The target was a BFD-like [2Fe-2S]-binding domain-containing protein from Archaea.

Target sequence: MTSTVKVNMRVCDKKCRITATHKENGDLIEIVSDCSKLQKMGEDLKEVSSDDIMDVYHSRIMSPEVRGNVCFECLAVPAVFNAAWLEEGMISKNLARKSGSNSVEFDEL

Starting nanobody, numbered sequentially along its chain: QLQLVESGGGLVQAGGSMRLSCAASRNIINYLMGWHRQAPGKQRELVAKIFRDRTSYADSVKGRFTISRDNTKNTVYLQMNSLKVEDTAVYYCAAFSARIGYAYWGQGTQVTVSS

Structure prediction before any mutation:
Amino acid sequence: MTSTVKVNMRVCDKKCRITATHKENGDLIEIVSDCSKLQKMGEDLKEVSSDDIMDVYHSRIMSPEVRGNVCFECLAVPAVFNAAWLEEGMISKNLARKSGSNSVEFDEL
Amino acid sequence: QLQLVESGGGLVQAGGSMRLSCAASRNIINYLMGWHRQAPGKQRELVAKIFRDRTSYADSVKGRFTISRDNTKNTVYLQMNSLKVEDTAVYYCAAFSARIGYAYWGQGTQVTVSS
């Protein structure tokens, strides 16, 4: 089975789809995007281990080697965690379906 | 703060069985609970995990190990059967929640399988 999340970055007008597929001791990761920085990250992040998703503070996902030049404001990096967590049952699939999405919305500027 | 305490480790003969327990200091129903192990000179590896009714096992232990939990006792178990010398390791209990983004770990319990 697989779990997919989508990211729509309105500020840079880029989109990203991240798919996590269960494997022993982690997940396979596919990143599809029209953002060249996310394409590069996807070439360097084909899989994540259980350790990578069970401690965000020491995860390769957050490392300079994997992130490269991906903008820190980009929601795609948190989305990698969400895709893997959803696939591994670390986030309730029923709650995800009912909620639909999370967002950061600019307000009162 | 969630505290985890493993018990049940020790010395066992190859082919034998052993049951590990992990007592949590509070309700674990919303945590992904897991058993990990680390042998000398090796990286720590996931052995088994359970969330709600879903379980998953490392290929090396499938059919021999069973993870279970008792939410009323806030306890997770690892039943280990047909033990091999290669199962010798320190076994750690872990509790993970995406809400905090990291796992709580127990102190570990030594399992030694002699031939």

All structures and binding outcomes here were computed, reflecting the predicted quality of the interface rather than any experiment.

The first candidate, A103P in CDR3, was predicted to weaken binding greatly compared with the starting design, which served as the reference. The backbone of Ala103 had hydrogen-bonded to that of target Met54, whereas the variant had no reliable binding pose. Proline lacks an amide hydrogen and restricts the backbone, and either property could have disrupted this pairing.

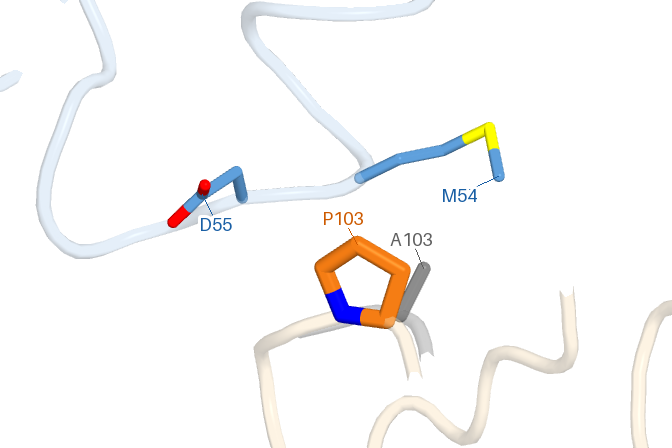
A103P beside target Met54 and Asp55, with the old side chain gray, the new one orange and target residues blue. Each close-up shows one of several predicted models, with close polar atoms joined by dashes; a bond that most other predictions lack is treated as absent in the text.

G101A, also in CDR3, was strongly disfavored by the calculation. Gly101 had formed a backbone-to-backbone hydrogen bond with target Val56, and with alanine the nanobody could not be placed with confidence. That bond may require a close approach or a backbone conformation that only glycine readily allows.

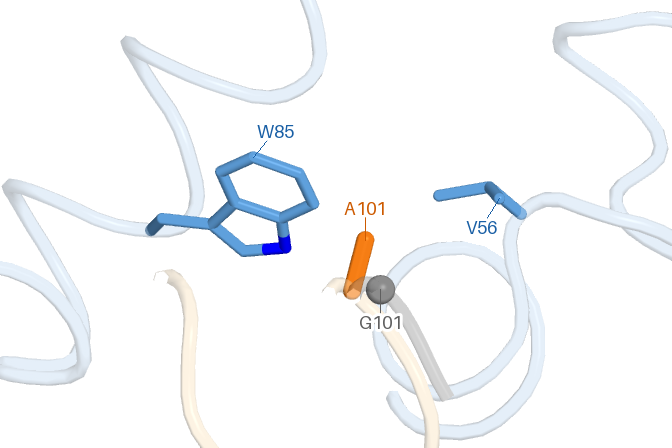
G101A laid onto the reference pose, near target Val56 and Trp85.

The CDR3 mutation F96M was predicted to weaken binding sharply. Phe96 had rested against a hydrophobic patch of target Ile53, Met54, Trp85 and Met90, and the variant's pose was uncertain. Methionine is also hydrophobic, but its flexible chain probably could not replace a broad, rigid ring.

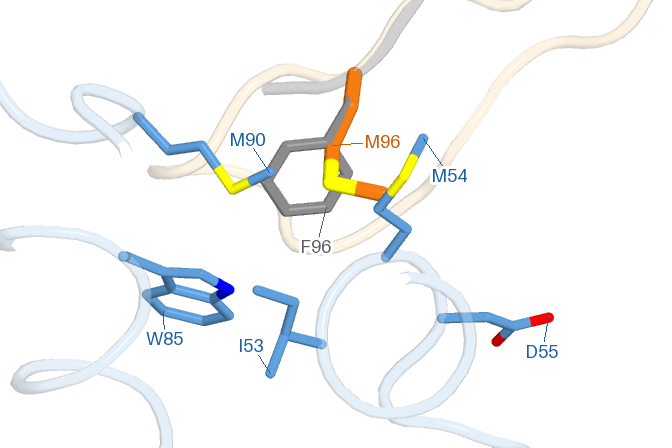
F96M laid onto the reference pose, with target Ile53, Met54, Trp85 and Met90.

F51L in CDR2 left predicted binding about the same and was not kept. Both side chains lay against target Gly89, suggesting that either could supply this contact in the starting design.

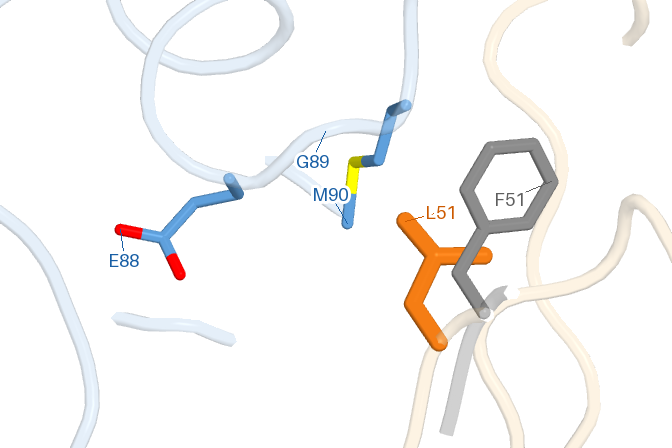
F51L with target Glu88, Gly89 and Met90.

The calculation disfavored Y102L in CDR3. Tyr102 had leaned on target Asp55 and Tyr57, while the leucine candidate gave no dependable pose. A branched aliphatic side chain may be a poor substitute for a flat ring beside the target's tyrosine.

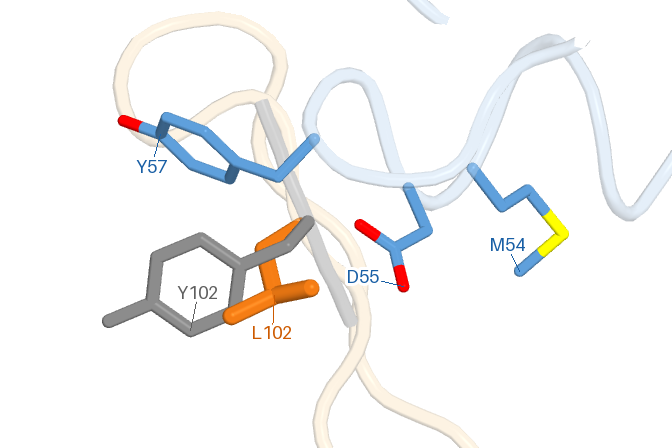
Y102L with target Met54, Asp55 and Tyr57.

R54P in CDR2 was predicted to strengthen binding, and this candidate became the reference. Binder Arg54 had hydrogen-bonded to the backbone of target Glu87, but it also held a positive charge near target Lys93. Proline made no persistent target contact, so relief from repulsion may have outweighed the lost bond. Elsewhere, binder Lys49 gained a hydrogen bond to the backbone of target Glu88. Binder Asp59 lost its hydrogen bond and packing with target Glu24, while binder Glu45 came near that similarly charged residue.

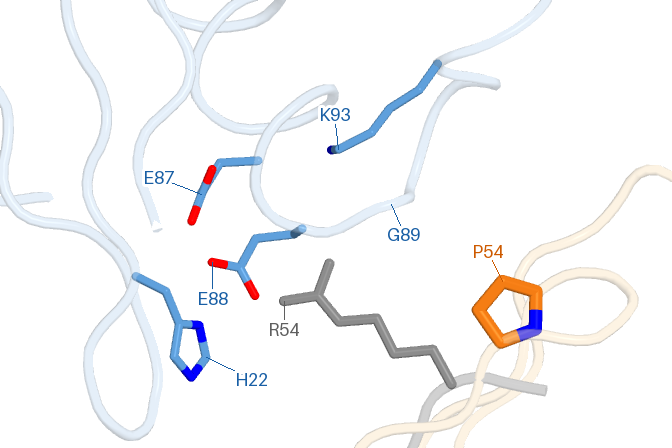
R54P with target Glu87, Glu88, Gly89 and Lys93.

Against this new reference, Y102K was disfavored. Lysine kept the contact with target Asp55 but lost the one with Tyr57. Although a positive charge might seem suited to a neighboring aspartate, no salt bridge appeared to compensate for the missing ring.

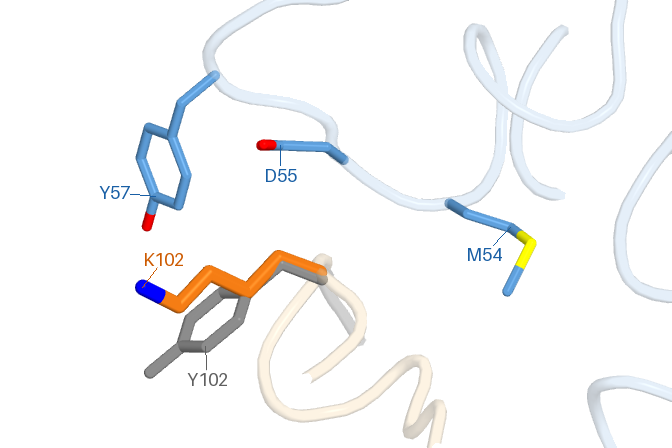
Y102K with target Met54, Asp55 and Tyr57.

A94R, at the base of CDR3, was predicted to weaken binding severely. Ala94 had only grazed target Met54, and arginine left the complex without a well-defined arrangement. There was probably too little room for a long, charged side chain at the edge of the hydrophobic patch.

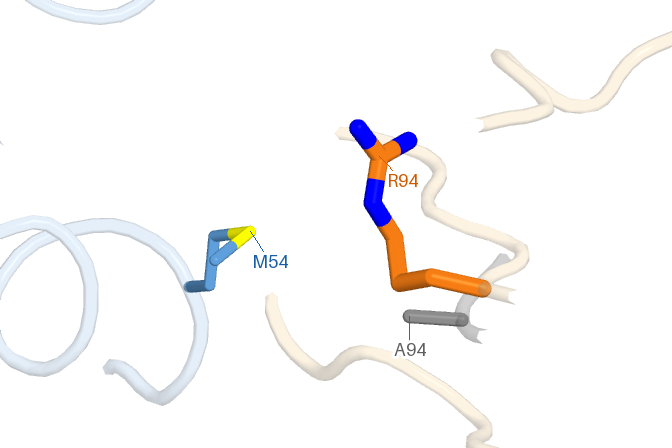
A94R with target Met54.

The candidate carrying G101Y was heavily disfavored. The reference's backbone hydrogen bond to target Val56 gave way to an uncertain pose. As with alanine, the likely difficulty was having any side chain at this position.

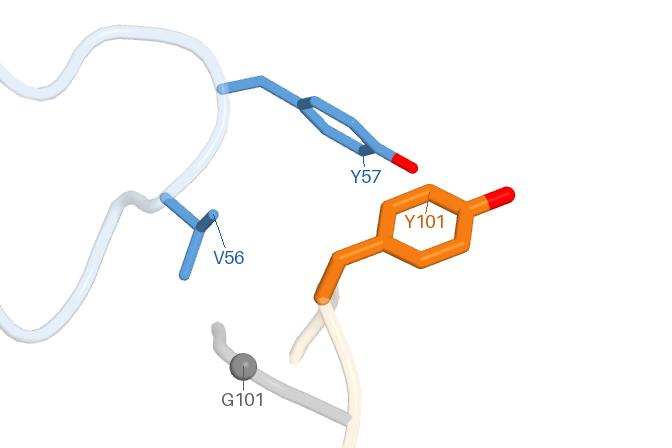
G101Y with target Val56 and Tyr57.

Y102N was predicted to weaken binding by a wide margin. Like lysine, asparagine stayed against target Asp55 and lost Tyr57, again suggesting a need for the aromatic ring. The contacts did not explain why its penalty was larger than lysine's.

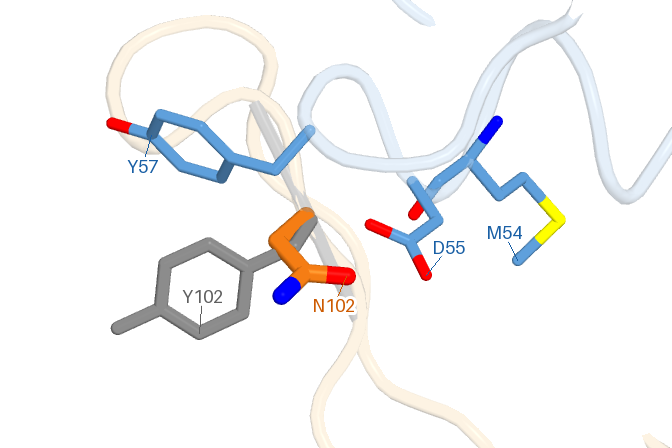
Y102N with target Met54, Asp55 and Tyr57.

The calculation strongly disfavored F96Y. In the reference, Phe96 nestled against target Met54, Trp85 and Met90, but with tyrosine no trustworthy pose emerged. The added hydroxyl may have been crowded or buried without a partner. Together with F96M, this suggested that the patch selects for both ring shape and nonpolar character.

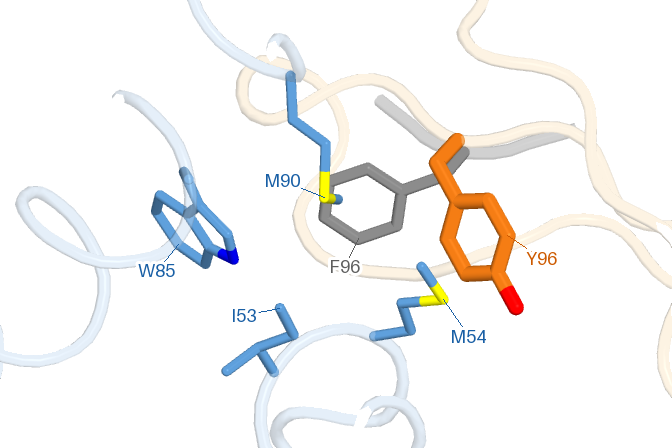
F96Y with target Ile53, Met54, Trp85 and Met90.

F51L, now made alongside Pro54, was predicted to weaken binding. Both phenylalanine and leucine only brushed target Gly89, and binder Asp59 regained its backbone hydrogen bond and packing with target Glu24. These contacts did not account for the decline, but the result showed that a mutation tolerated in one background can be costly in another.

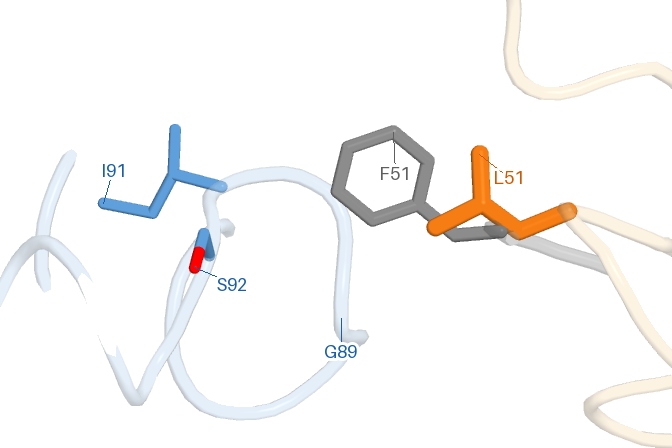
F51L with target Gly89, Ile91 and Ser92.

The CDR2 charge reversal R52E was favored by the calculation and joined R54P in the reference. Arg52 had made no lasting target contact, whereas glutamate lay against target Ser92 and hydrogen-bonded to it. The neighboring binder residue Asp53 also gained a salt bridge with target Lys93. As with R54P, a less positive loop seemed to suit the surface around that lysine.

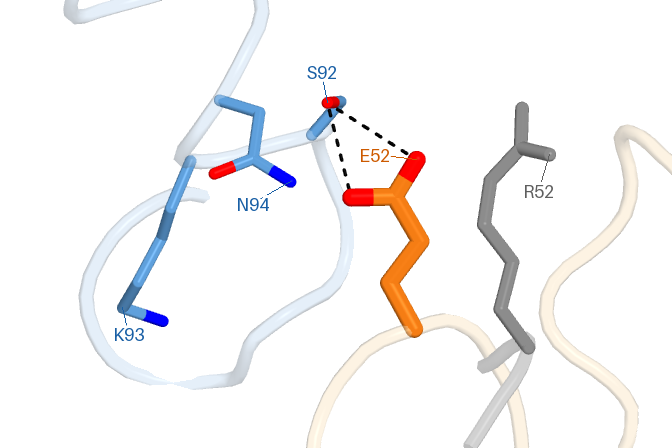
R52E with target Ser92, Lys93 and Asn94.

L32F in CDR1 was predicted to strengthen binding and was carried forward as well. Leucine had touched target Met90, and the larger phenylalanine reached both Met90 and Gly89. Binder Phe51 also gained contact with Met90, while binder Glu52 added hydrogen bonds to the backbone of target Lys93 and Asn94. The ring may have filled spare space and helped settle CDR2 against the target.

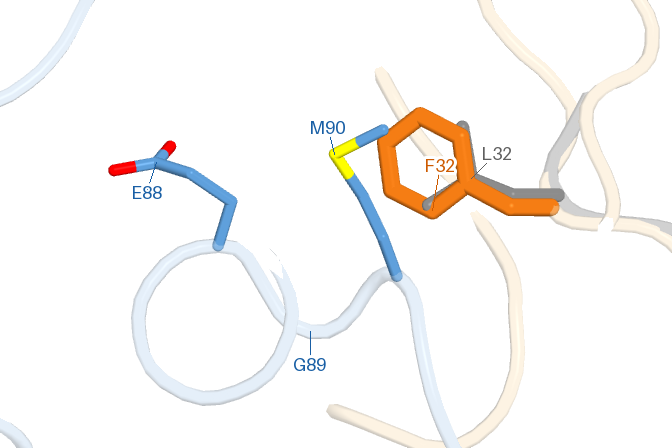
L32F with target Glu88, Gly89 and Met90.

K49R in CDR2 was disfavored relative to this reference. Arginine kept the hydrogen bond to the backbone of target Glu88 and reached Met90, but lost lysine's salt bridge with Glu88. Binder Phe32 gained contact with target Ile91, and binder Thr55 gained packing and a hydrogen bond with target Gly89. Meanwhile, binder Phe51 lost target Met90 and Ile91, and binder Leu46 lost its backbone hydrogen bond to target Asn25. The losses apparently outweighed the gains, even though the charge was unchanged.

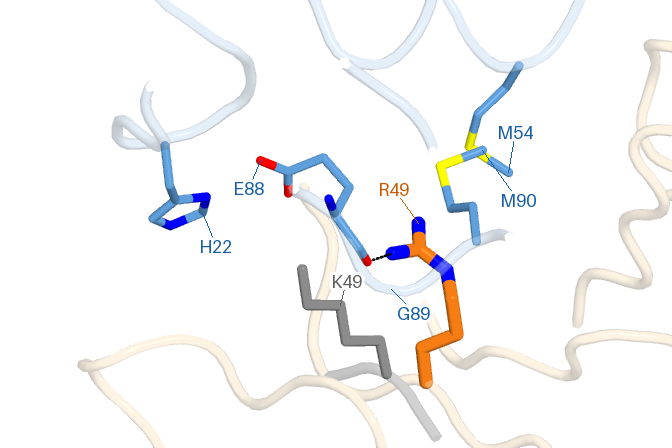
K49R with target His22, Met54, Glu88, Gly89 and Met90.

G101I was predicted to weaken binding drastically. Where glycine had paired with the backbone of target Val56, the branched isoleucine yielded no reliable pose. Small, aromatic and branched replacements had all fared alike, supporting a need for glycine itself.

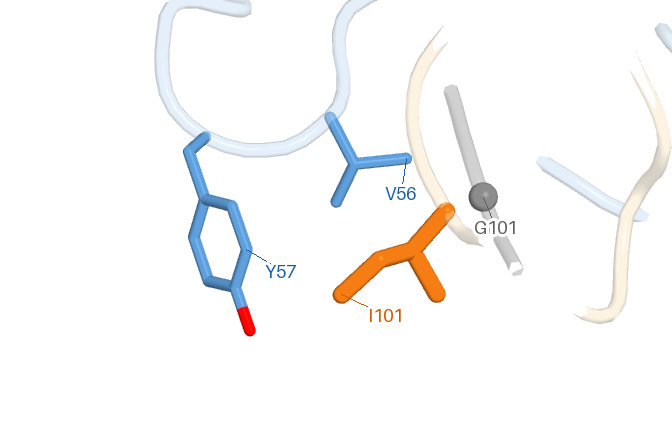
G101I with target Val56 and Tyr57.

The best candidate overall combined L32F, R52E and R54P. Its interface was modelled with confidence, and it was predicted to bind far better than the starting design.

Final sequence: QLQLVESGGGLVQAGGSMRLSCAASRNIINYFMGWHRQAPGKQRELVAKIFEDPTSYADSVKGRFTISRDNTKNTVYLQMNSLKVEDTAVYYCAAFSARIGYAYWGQGTQVTVSS

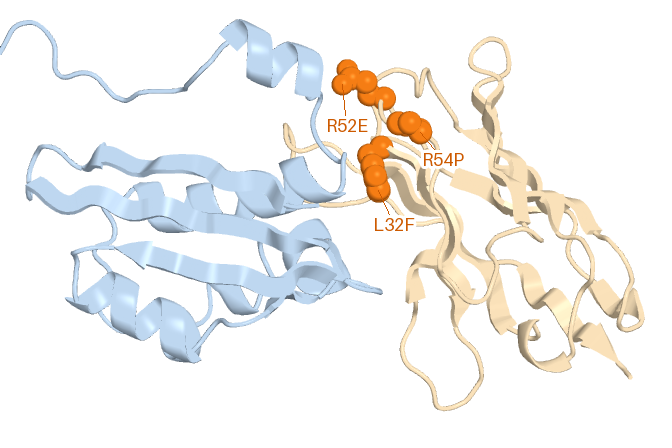
The whole final complex, with the target pale blue, the binder pale orange and the side chains changed by L32F, R52E and R54P as orange spheres.

Against this target, the predictions favored a CDR3 that paired its backbone with target Met54 and Val56, through alanine at binder position 103 and glycine at 101. They favored phenylalanine at 96 against target Met54, Trp85 and Met90, tyrosine at 102 against target Asp55 and Tyr57, and phenylalanines at 32 and 51 around target Gly89 to Ile91. In CDR2, the preferred polar residues were Lys49 for target Glu88, and the acidic Glu52 and Asp53 for target Ser92 to Asn94, accompanied by the uncharged Pro54.

The binder choices to avoid, according to the calculation, were arginine at 49, 52, 54 or 94, proline at 103, a side chain at 101, loss of the ring at 51, 96 or 102, and even an added hydroxyl on the ring at 96.